Q: How does the starting antibody Fv sit on its target, a bacterial Activator of Hsp90 ATPase homologue 1/2-like C-terminal domain-containing protein?

Target: MSSTSTSLSTFSSDRVYPVSPAELFSAFSQADRKRRWFVEGEGWQIDEFVVDFRPGGSERSSFRFEGGASFSNDTTYLDIVPDRRIVFAYAMATEGKPFSASLATIEFVPEGEGTRLVYSEQAAYLDSDNADAQTADRKAGWAELLEALARHLDETAG

Starting design: VH: EVQLVESGGGLVQPGGSLKLSCAASGFAFSYYIMNWVRQAPGKGLEWVARIYSEDFNYDTYYADSVKDRFTISRDDSKNTAYLQMNNLKTEDTAVYYCARIPAMYFPGKAYWGQGTLVTVSS VL: QTVVTQEPSLTVSPGGTVTLTCGSSTGAITTSNLVNWVQQKPGQAPRGLIGSMNNKLSGTPARFSGSLLGGKAALTLSGVQPEDEAEYYCLLQLFDYNVFGGGTKLTVL

Modelled complex:
């Protein structure tokens, strides 16, 4: 029997965007929009991005930064309430070796003339004794993605 | 572009104190673990201290050689990490770097400042 | 108290292959351990090369690779170039502190 172990973590983040819930939700639901803020960026090479945005649908992405290690993100959408909530499970691997699996929830809460996005994640980190450090890095990575989302929304504002 | 800029180094007598600063830009500083690493002249790298983000109650950890004399802290509103060094000893003479050192997997980037020199000499 | 041990110096000819190792006093290094590799050229700040095992960081040439060898972390340079002359540190990230190895001075002759 393997002596490998998992380390568990939970984190949440929130951010207010100056757009309606429907507009914010569309940045996740429209694959060509999500591609632009979620996977594209200076120095990133996208090897795959395929999205089937529906309950039971899947999303696959793979990417690398400036010739570095290849990462993949395999997502299954579990629950989608238009303009209100997305629940999904995702697994990440580097160079084909899985290192984490997560349950994530995104909520879109009206706040004034904008929307509060609330991201929550529970993760299992595979074969690692450093759950706290990995959780900090994962939260930081999501914070950078949410900043990229803000820039995307600002560029498309009309 | 990510930048880390240390300041506050200088010449100090044994038993004195200094406070180093590490100004960060180009990334969401408040979410990252920050480290201080030092290098005595002609010697290797020595890890000094680590501070976690708010979600981990800003927990701090120290090398045995500096425990109870050095205090790492941060001000997320100023994107700045600090190292308060008290009761300095000649063996604390080193270039002090601040660094963002990645955990095991994603996003996998490391950044180092240029360093600030601390000289402890009578 | 954990001690991390590296070869003090190694020499390699241009185009050659060299492997640097990193061992822990507390036991074998496994995939559960966080081991980073850091390069420092004379007069320069340190630079991250490999973030964990074989995860190359930004700007790391393909000739660098990370692995495990007999309970030690290993950094292999294949097709060494003159600009690879530097000091190489491994960093073991433990739950409650970090520890650097003593560094390996790589000379390219």
């Amino acid at each position: 029997m393997s002596s490998t172990s998992t380390s568990l973590s939970t984190f949440s983040s929130d951010r207010v965007y100056p757009v309606s819930p429907a507009e914010l939700f569309s940045a996740f639901s429209q694959a060509d929009r999500k591609r632009r803020w979620f996977v594209e960026g200076e120095g990133w090479q996208i090897d795959e991005f395929v999205v089937d945005f529906r309950p039971g649908g899947s999303e696959r992405s793979s990417f690398r930064f400036e010739g570095g290690a290849s990462f993949s993100n395999d997502t299954t959408y579990l629950d989608i309430v238009p303009d209100r909530r997305i629940v999904f499970a995702y697994a990440m691997a580097t160079e084909g070796k899985p290192f984490s699996a997560s349950l994530a929830t995104i909520e879109f809460v009206p706040e004034g003339e904008g929307t509060r996005l609330v991201y929550s994640e529970q993760a299992a980190y595979l074969d690692s004794d450093n759950a706290d450090a990995q959780t900090a890095d994962r939260k930081a990575g999501w914070a950078e993605l949410l900043e990229a989302l803000a820039r995307h929304l600002d560029e498309t504002a009309g | 572009e990510v930048q880390l800029v240390e300041s506050g180094g200088g010449l100090v007598q044994p038993g004195g104190s200094l406070k180093l600063s590490c100004a960060a830009s180009g990334f969401a500083f408040s979410y990252y673990i920050m480290n201080w690493v030092r290098q005595a002249p002609g010697k290797g790298l020595e890890w000094v201290a680590r501070i976690y983000s708010e979600d981990f109650n800003y927990d701090t950890y120290y090398a045995d050689s500096v425990k109870d004399r050095f205090t790492i802290s941060r001000d997320d509103s100023k994107n700045t990490a600090y190292l308060q060094m008290n009761n300095l000893k000649t063996e604390d003479t080193a270039v002090y770097y601040c660094a963002r050192i990645p955990a095991m997997y994603f996003p996998g980037k490391a950044y180092w400042g240029q360093g600030t020199l601390v000289t402890v000499s009578s | 108290q954990t001690v991390v041990t590296q070869e003090p110096s190694l020499t390699v000819s241009p185009g050659g292959t060299v492997t640097l190792t990193c061992g822990s006093s507390t036991g074998a290094i496994t995939t559960s351990n966080l081991v980073n590799w850091v390069q420092q050229k004379p007069g320069q700040a340190p630079r991250g090369l490999i973030g964990s095992m074989n995860n190359k960081l930004s700007g790391t040439p393909a000739r660098f690779s990370g692995s495990l060898l007999g309970g030690k972390a290993a950094l292999t340079l294949s097709g060494v170039q003159p600009e690879d002359e530097a000091e190489y540190y491994c960093l073991l990230q433990l739950f409650d502190y970090n520890v650097f190895g003593g560094g390996t001075k790589l000379t390219v002759l």

A: The structures are predicted, and every binding outcome is computed from their interfaces rather than measured. Numbering runs sequentially along each chain.

The first two heavy loops lie along the target helix spanning Asp132 to Glu144. The third reaches an aromatic patch of target Phe63, Phe65, Phe71 and Phe99, while the light chain meets that patch's edge and nearby loops. This design is our first reference, the design to beat.

Q: What does tyrosine in place of heavy Phe56 do?

A: Phe56 rests against target Asp132, Thr135 and Ala136. The mutation is predicted to impair binding. No reliable pose emerges, so the cost of the added hydroxyl is unexplained.

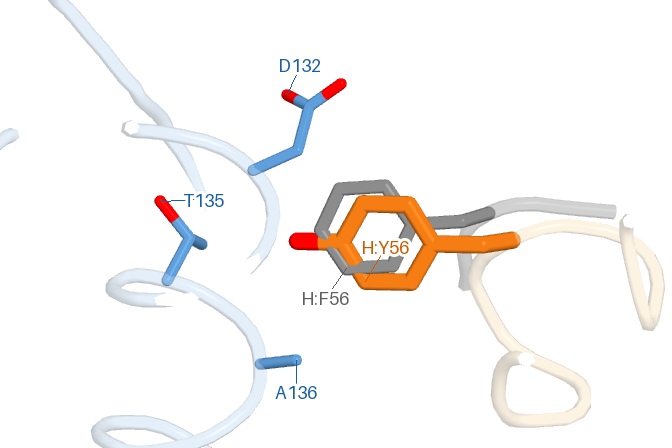
Tyrosine in place of heavy Phe56 near target Asp132, Thr135 and Ala136, with the old side chain gray, the new orange and target residues blue. These views use one predicted model apiece and draw its polar contacts as dashes; a bond that most other predictions lack is treated as absent in the text.

Q: And lysine in place of light Ser32, with methionine in place of light Lys56?

A: Ser32 grazes target Asp127 to Asp129, and Lys56 grazes target Gly68 and Ala69. Computed binding is about level, so the reference stays. In a shifted pose, the new lysine pairs with target Asp129 and methionine meets target Phe65 and Gly68, without net benefit.

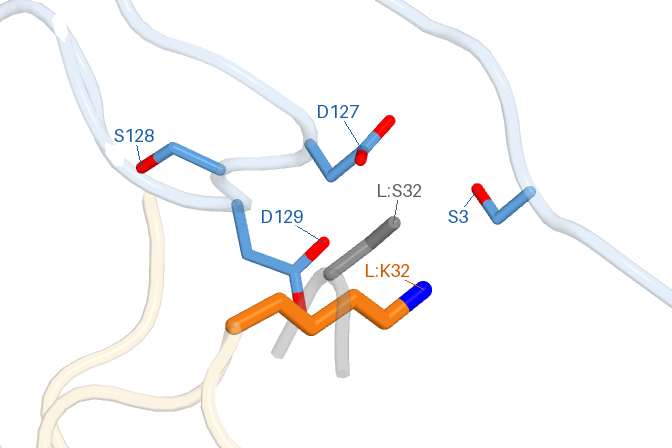
Lysine in place of light Ser32, near target Asp127, Ser128 and Asp129.

Q: What about valine in place of heavy Ile33 and histidine in place of heavy Tyr105?

A: Ile33 touches target Ala133 and Ala136, and Tyr105 touches target Phe99. The pair is computed to be unfavorable. The pose is uncertain, though both smaller side chains might cover less nonpolar surface.

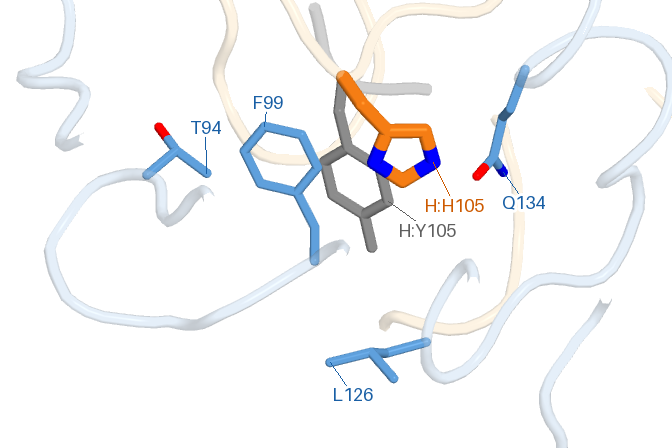
Histidine in place of heavy Tyr105, near target Thr94 and Phe99.

Q: How does asparagine in place of heavy Met104 fare?

A: Met104 only brushes target Ser128 and Gln134. The mutation is predicted to be harmless, but is not kept. Asparagine hydrogen-bonds to the backbone of target Gln134, and its own backbone bonds to target Asp137, perhaps just repaying the cost of shedding water.

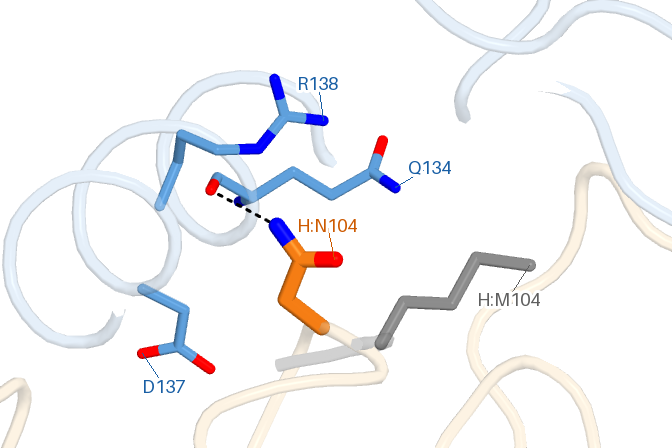
Asparagine in place of heavy Met104 near target Gln134 and Asp137, with the old binder overlaid on the new pose.

Q: And asparagine in place of heavy Asp55?

A: Asp55 forms a salt bridge with target Lys139. Computed binding goes down sharply. There is no dependable pose, but asparagine is similar in size and neutral, which suggests that the charge matters.

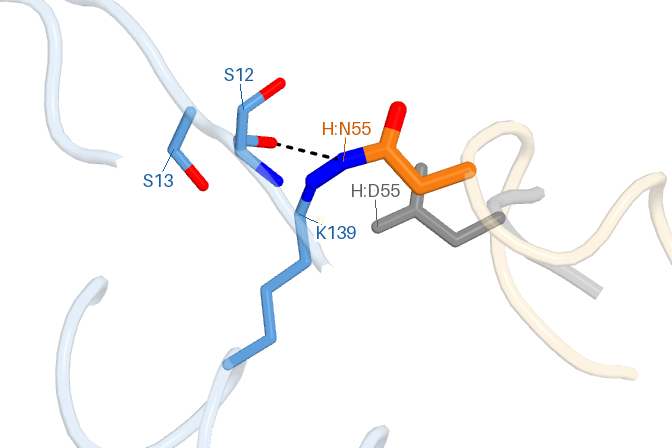
Asparagine in place of heavy Asp55, near target Lys139.

Q: What about serine in place of heavy Asp55, with aspartate in place of light Lys56?

A: Asp55 pairs with target Lys139, while Lys56 skims target Gly68 and Ala69. This mutant is predicted to be very harmful. Its pose is unresolved; losing the salt bridge is a plausible cause, though the light mutation may contribute.

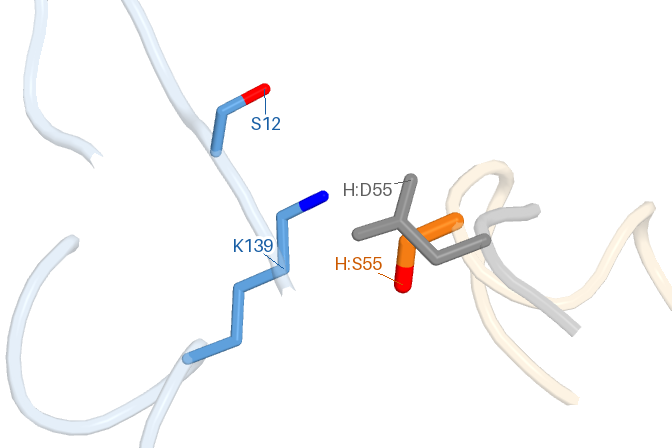
Serine in place of heavy Asp55, near target Lys139.

Q: What comes of glycine in place of heavy Met104 and proline in place of heavy Gly108?

A: Met104 brushes target Ser128 and Gln134, and Gly108 has no consistent contact. Computed binding goes up greatly, making this mutant the reference. The pose shifts: proline lies against target Trp44 and Phe65, and the new glycine's backbone bonds to target Asp137. Light Asn33 gains a hydrogen bond to target Asp129, while heavy Lys109 leaves target Phe65. Proline's ring suits aromatic faces and glycine may let the loop settle, but neither mutation is tested alone.

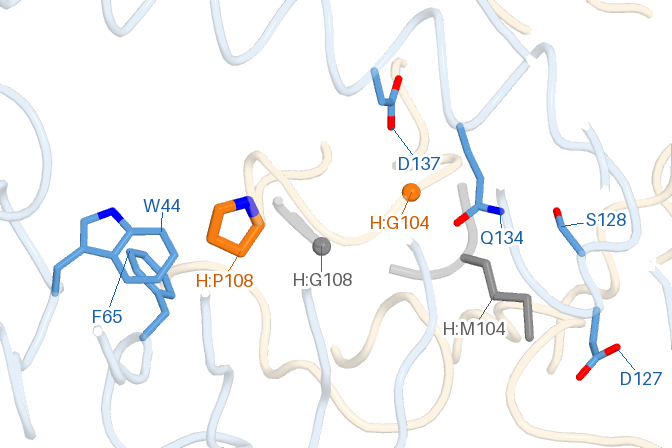
Glycine in place of heavy Met104 and proline in place of heavy Gly108, near target Trp44, Phe65 and Asp137.

Q: And leucine in place of heavy Tyr32, with lysine in place of heavy Tyr105?

A: Tyr32 touches target Ala140 and hydrogen-bonds to target Glu144; Tyr105 now meets target Phe71, Thr94 and Phe99. Together the mutations are predicted to impair binding. The Glu144 bond and Phe71 contact disappear, and heavy Pro108 leaves its aromatic partners. These losses probably outweigh a new salt bridge from heavy Arg100 to target Asp137.

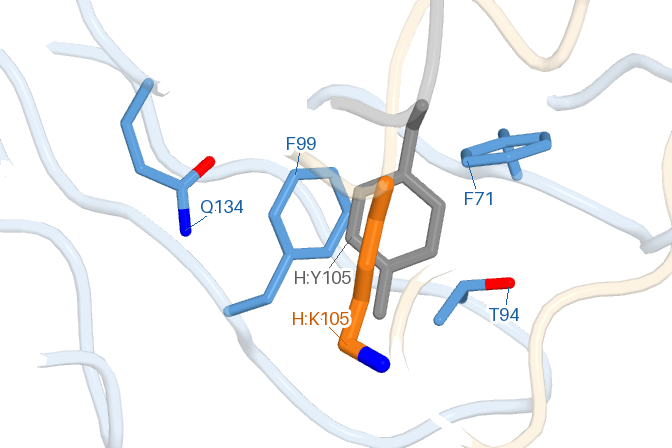
Lysine in place of heavy Tyr105, near target Phe71, Thr94 and Phe99.

Q: What about tyrosine in place of heavy Phe56, with threonine in place of light Ser58?

A: Phe56 still meets target Asp132, Thr135 and Ala136, and Ser58 touches target Phe65. The combination is computed to be unfavorable. Both replacements keep those partners, so the contacts offer no explanation.

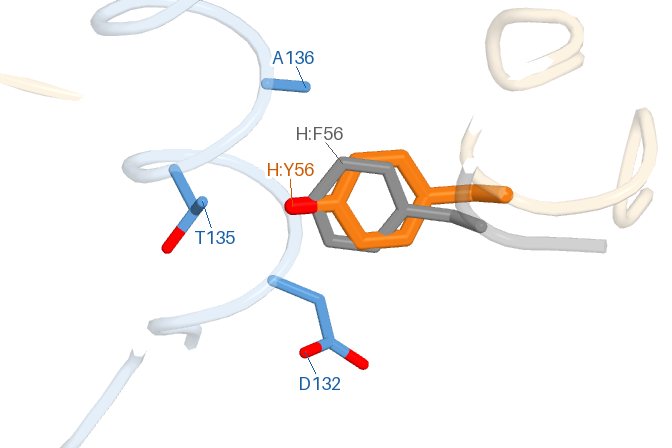
Tyrosine in place of heavy Phe56, near target Asp132, Thr135 and Ala136.

Q: How do proline in place of heavy Gly104 and lysine in place of light Leu34 fare?

A: Gly104 bonds through its backbone to target Asp137, and Leu34 rests on target Gln134. Computed binding goes down steeply. Proline touches Asp137 but lacks the amide hydrogen to donate that bond, while lysine only grazes target Asp129 and Gln134. Either loss could be responsible.

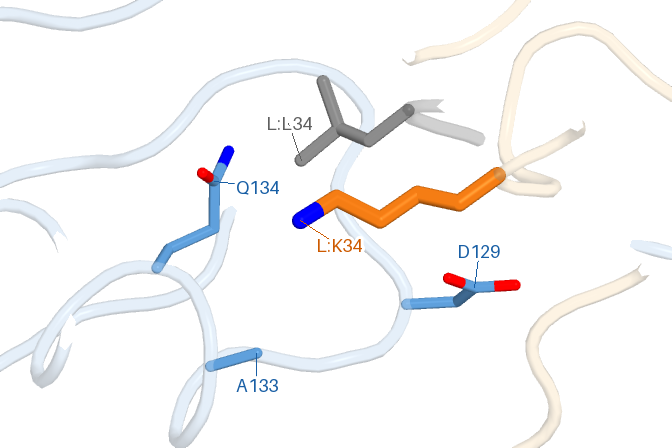
Lysine in place of light Leu34, near target Asp129 and Gln134.

Q: And methionine in place of heavy Phe106, with lysine in place of light Phe95?

A: Phe106 contacts target Trp44, Phe63, Phe71 and Met92; Phe95 skims target Asp129, Asn130 and Asp132. The pair is predicted to be helpful and joins the reference. Methionine keeps Trp44 and Phe63, while lysine lightly touches Asp129 and Asn130. A flexible chain may fit the aromatic patch better, or a positive charge may suit the acidic surroundings.

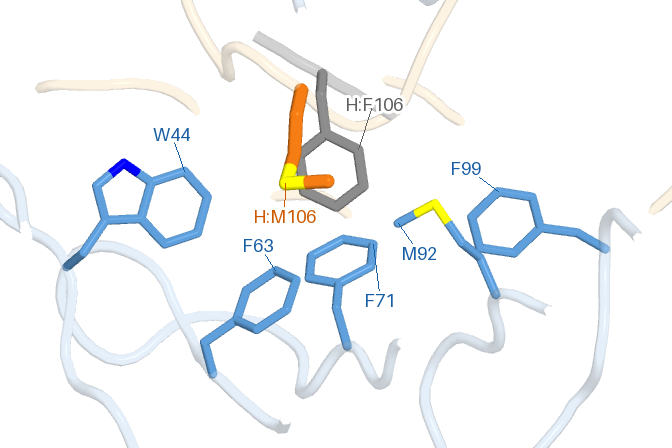
Methionine in place of heavy Phe106, near target Trp44, Phe63, Phe71 and Met92.

Q: What does isoleucine in place of heavy Pro107 do?

A: Pro107 hardly reaches target Gly141 and Glu144. The mutation is predicted to improve binding and is carried forward. Isoleucine covers target Ala140 and Gly141, whose small size probably leaves room for it. Heavy Tyr105 also gains target Phe63 and Met92, although the loop gives up some contacts, including heavy Met106 against target Trp44.

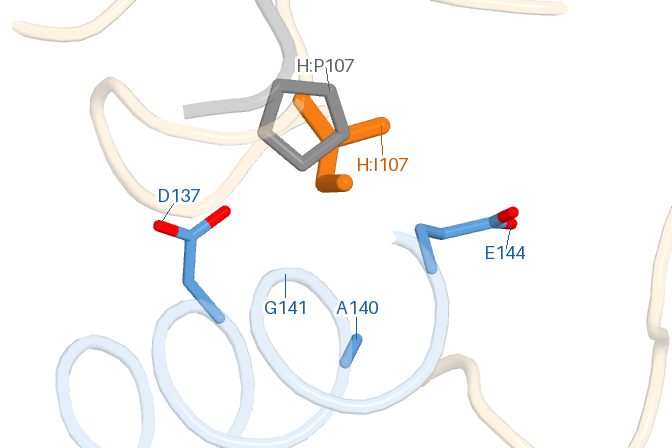
Isoleucine in place of heavy Pro107, near target Ala140 and Gly141.

Q: And leucine in place of light Ala28?

A: Ala28 makes no lasting target contact. Computed binding is essentially unchanged, and the reference stays. Leucine makes none either, apparently lying too far away.

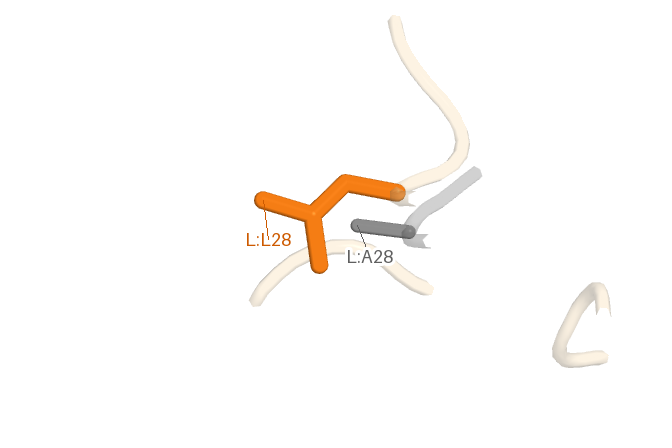
Leucine in place of light Ala28, with no target residue close enough to show.

Q: What about isoleucine in place of heavy Phe56 and valine in place of light Thr31?

A: Phe56 now touches target Thr135, Ala136 and Lys139, and Thr31 hydrogen-bonds to target Lys97. The pair is predicted to be harmless, but is not adopted. Isoleucine meets target Asp132 and Thr135, and valine meets target Thr94 and Lys97, so new packing may offset what is lost.

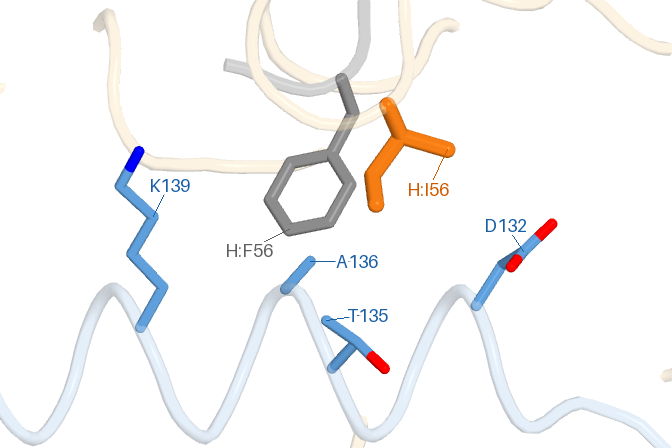
Isoleucine in place of heavy Phe56, near target Asp132, Thr135, Ala136 and Lys139.

Q: How does arginine in place of heavy Tyr52 fare?

A: Tyr52 lies across target Asp132, Ala133 and Ala136. The mutation is computed to be strongly unfavorable. Arginine gains a salt bridge and hydrogen bond with Asp132 but leaves both alanines, and heavy Ile33 loses target Ala133. The charge pair apparently cannot replace that packing.

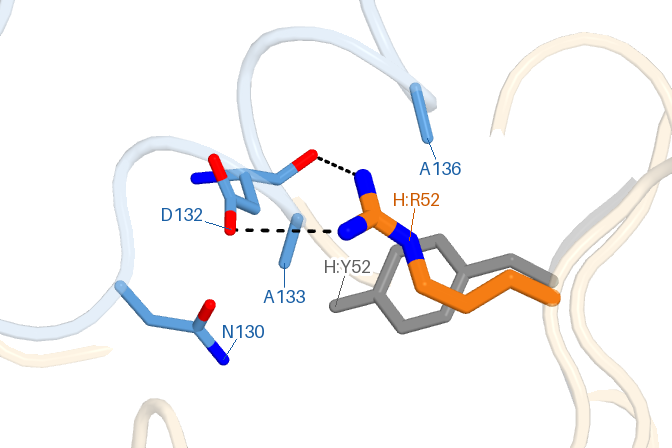
Arginine in place of heavy Tyr52, near target Asp132, Ala133 and Ala136.

Q: Which design ranks highest overall?

A: It carries heavy Gly104, Met106, Ile107 and Pro108, plus light Lys95. Its computed binding is far above the start's, and its interface is confidently predicted.

Sequence: VH: EVQLVESGGGLVQPGGSLKLSCAASGFAFSYYIMNWVRQAPGKGLEWVARIYSEDFNYDTYYADSVKDRFTISRDDSKNTAYLQMNNLKTEDTAVYYCARIPAGYMIPKAYWGQGTLVTVSS VL: QTVVTQEPSLTVSPGGTVTLTCGSSTGAITTSNLVNWVQQKPGQAPRGLIGSMNNKLSGTPARFSGSLLGGKAALTLSGVQPEDEAEYYCLLQLKDYNVFGGGTKLTVL

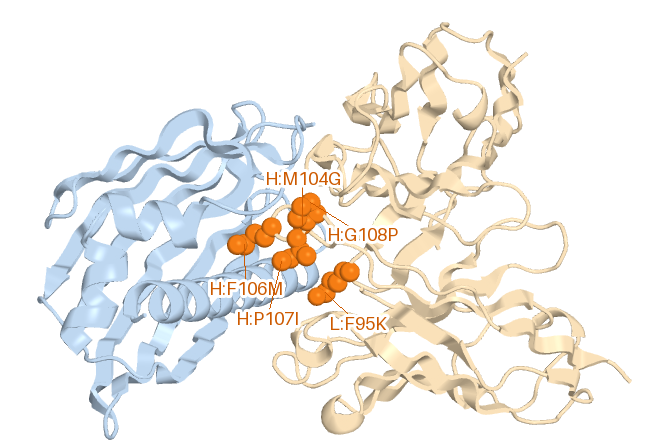
The final complex, with the target pale blue, the binder pale orange and side chains that differ from the start as orange spheres.

Q: What does this target want from a binder?

A: Along the helix, the predictions favor a negative charge at heavy 55 for target Lys139, tyrosine at heavy 52 over the target's alanines, and a branched nonpolar side chain at heavy 107 against target Ala140 and Gly141.

Paired mutations give less direct support for glycine at heavy 104, a hydrogen-bonding tyrosine at heavy 32, and heavy Tyr105 and Pro108 on the aromatic patch. The same holds for flexible heavy Met106, which ends up against target Arg138 and Gly141, and light Lys95, which ends up paired with target Asp132.

The predictions argue against neutralizing heavy Asp55, tyrosine at heavy 56, arginine at heavy 52, and proline at heavy 104 combined with lysine at light 34. They favor preserving nonpolar packing over trading it for a new salt bridge.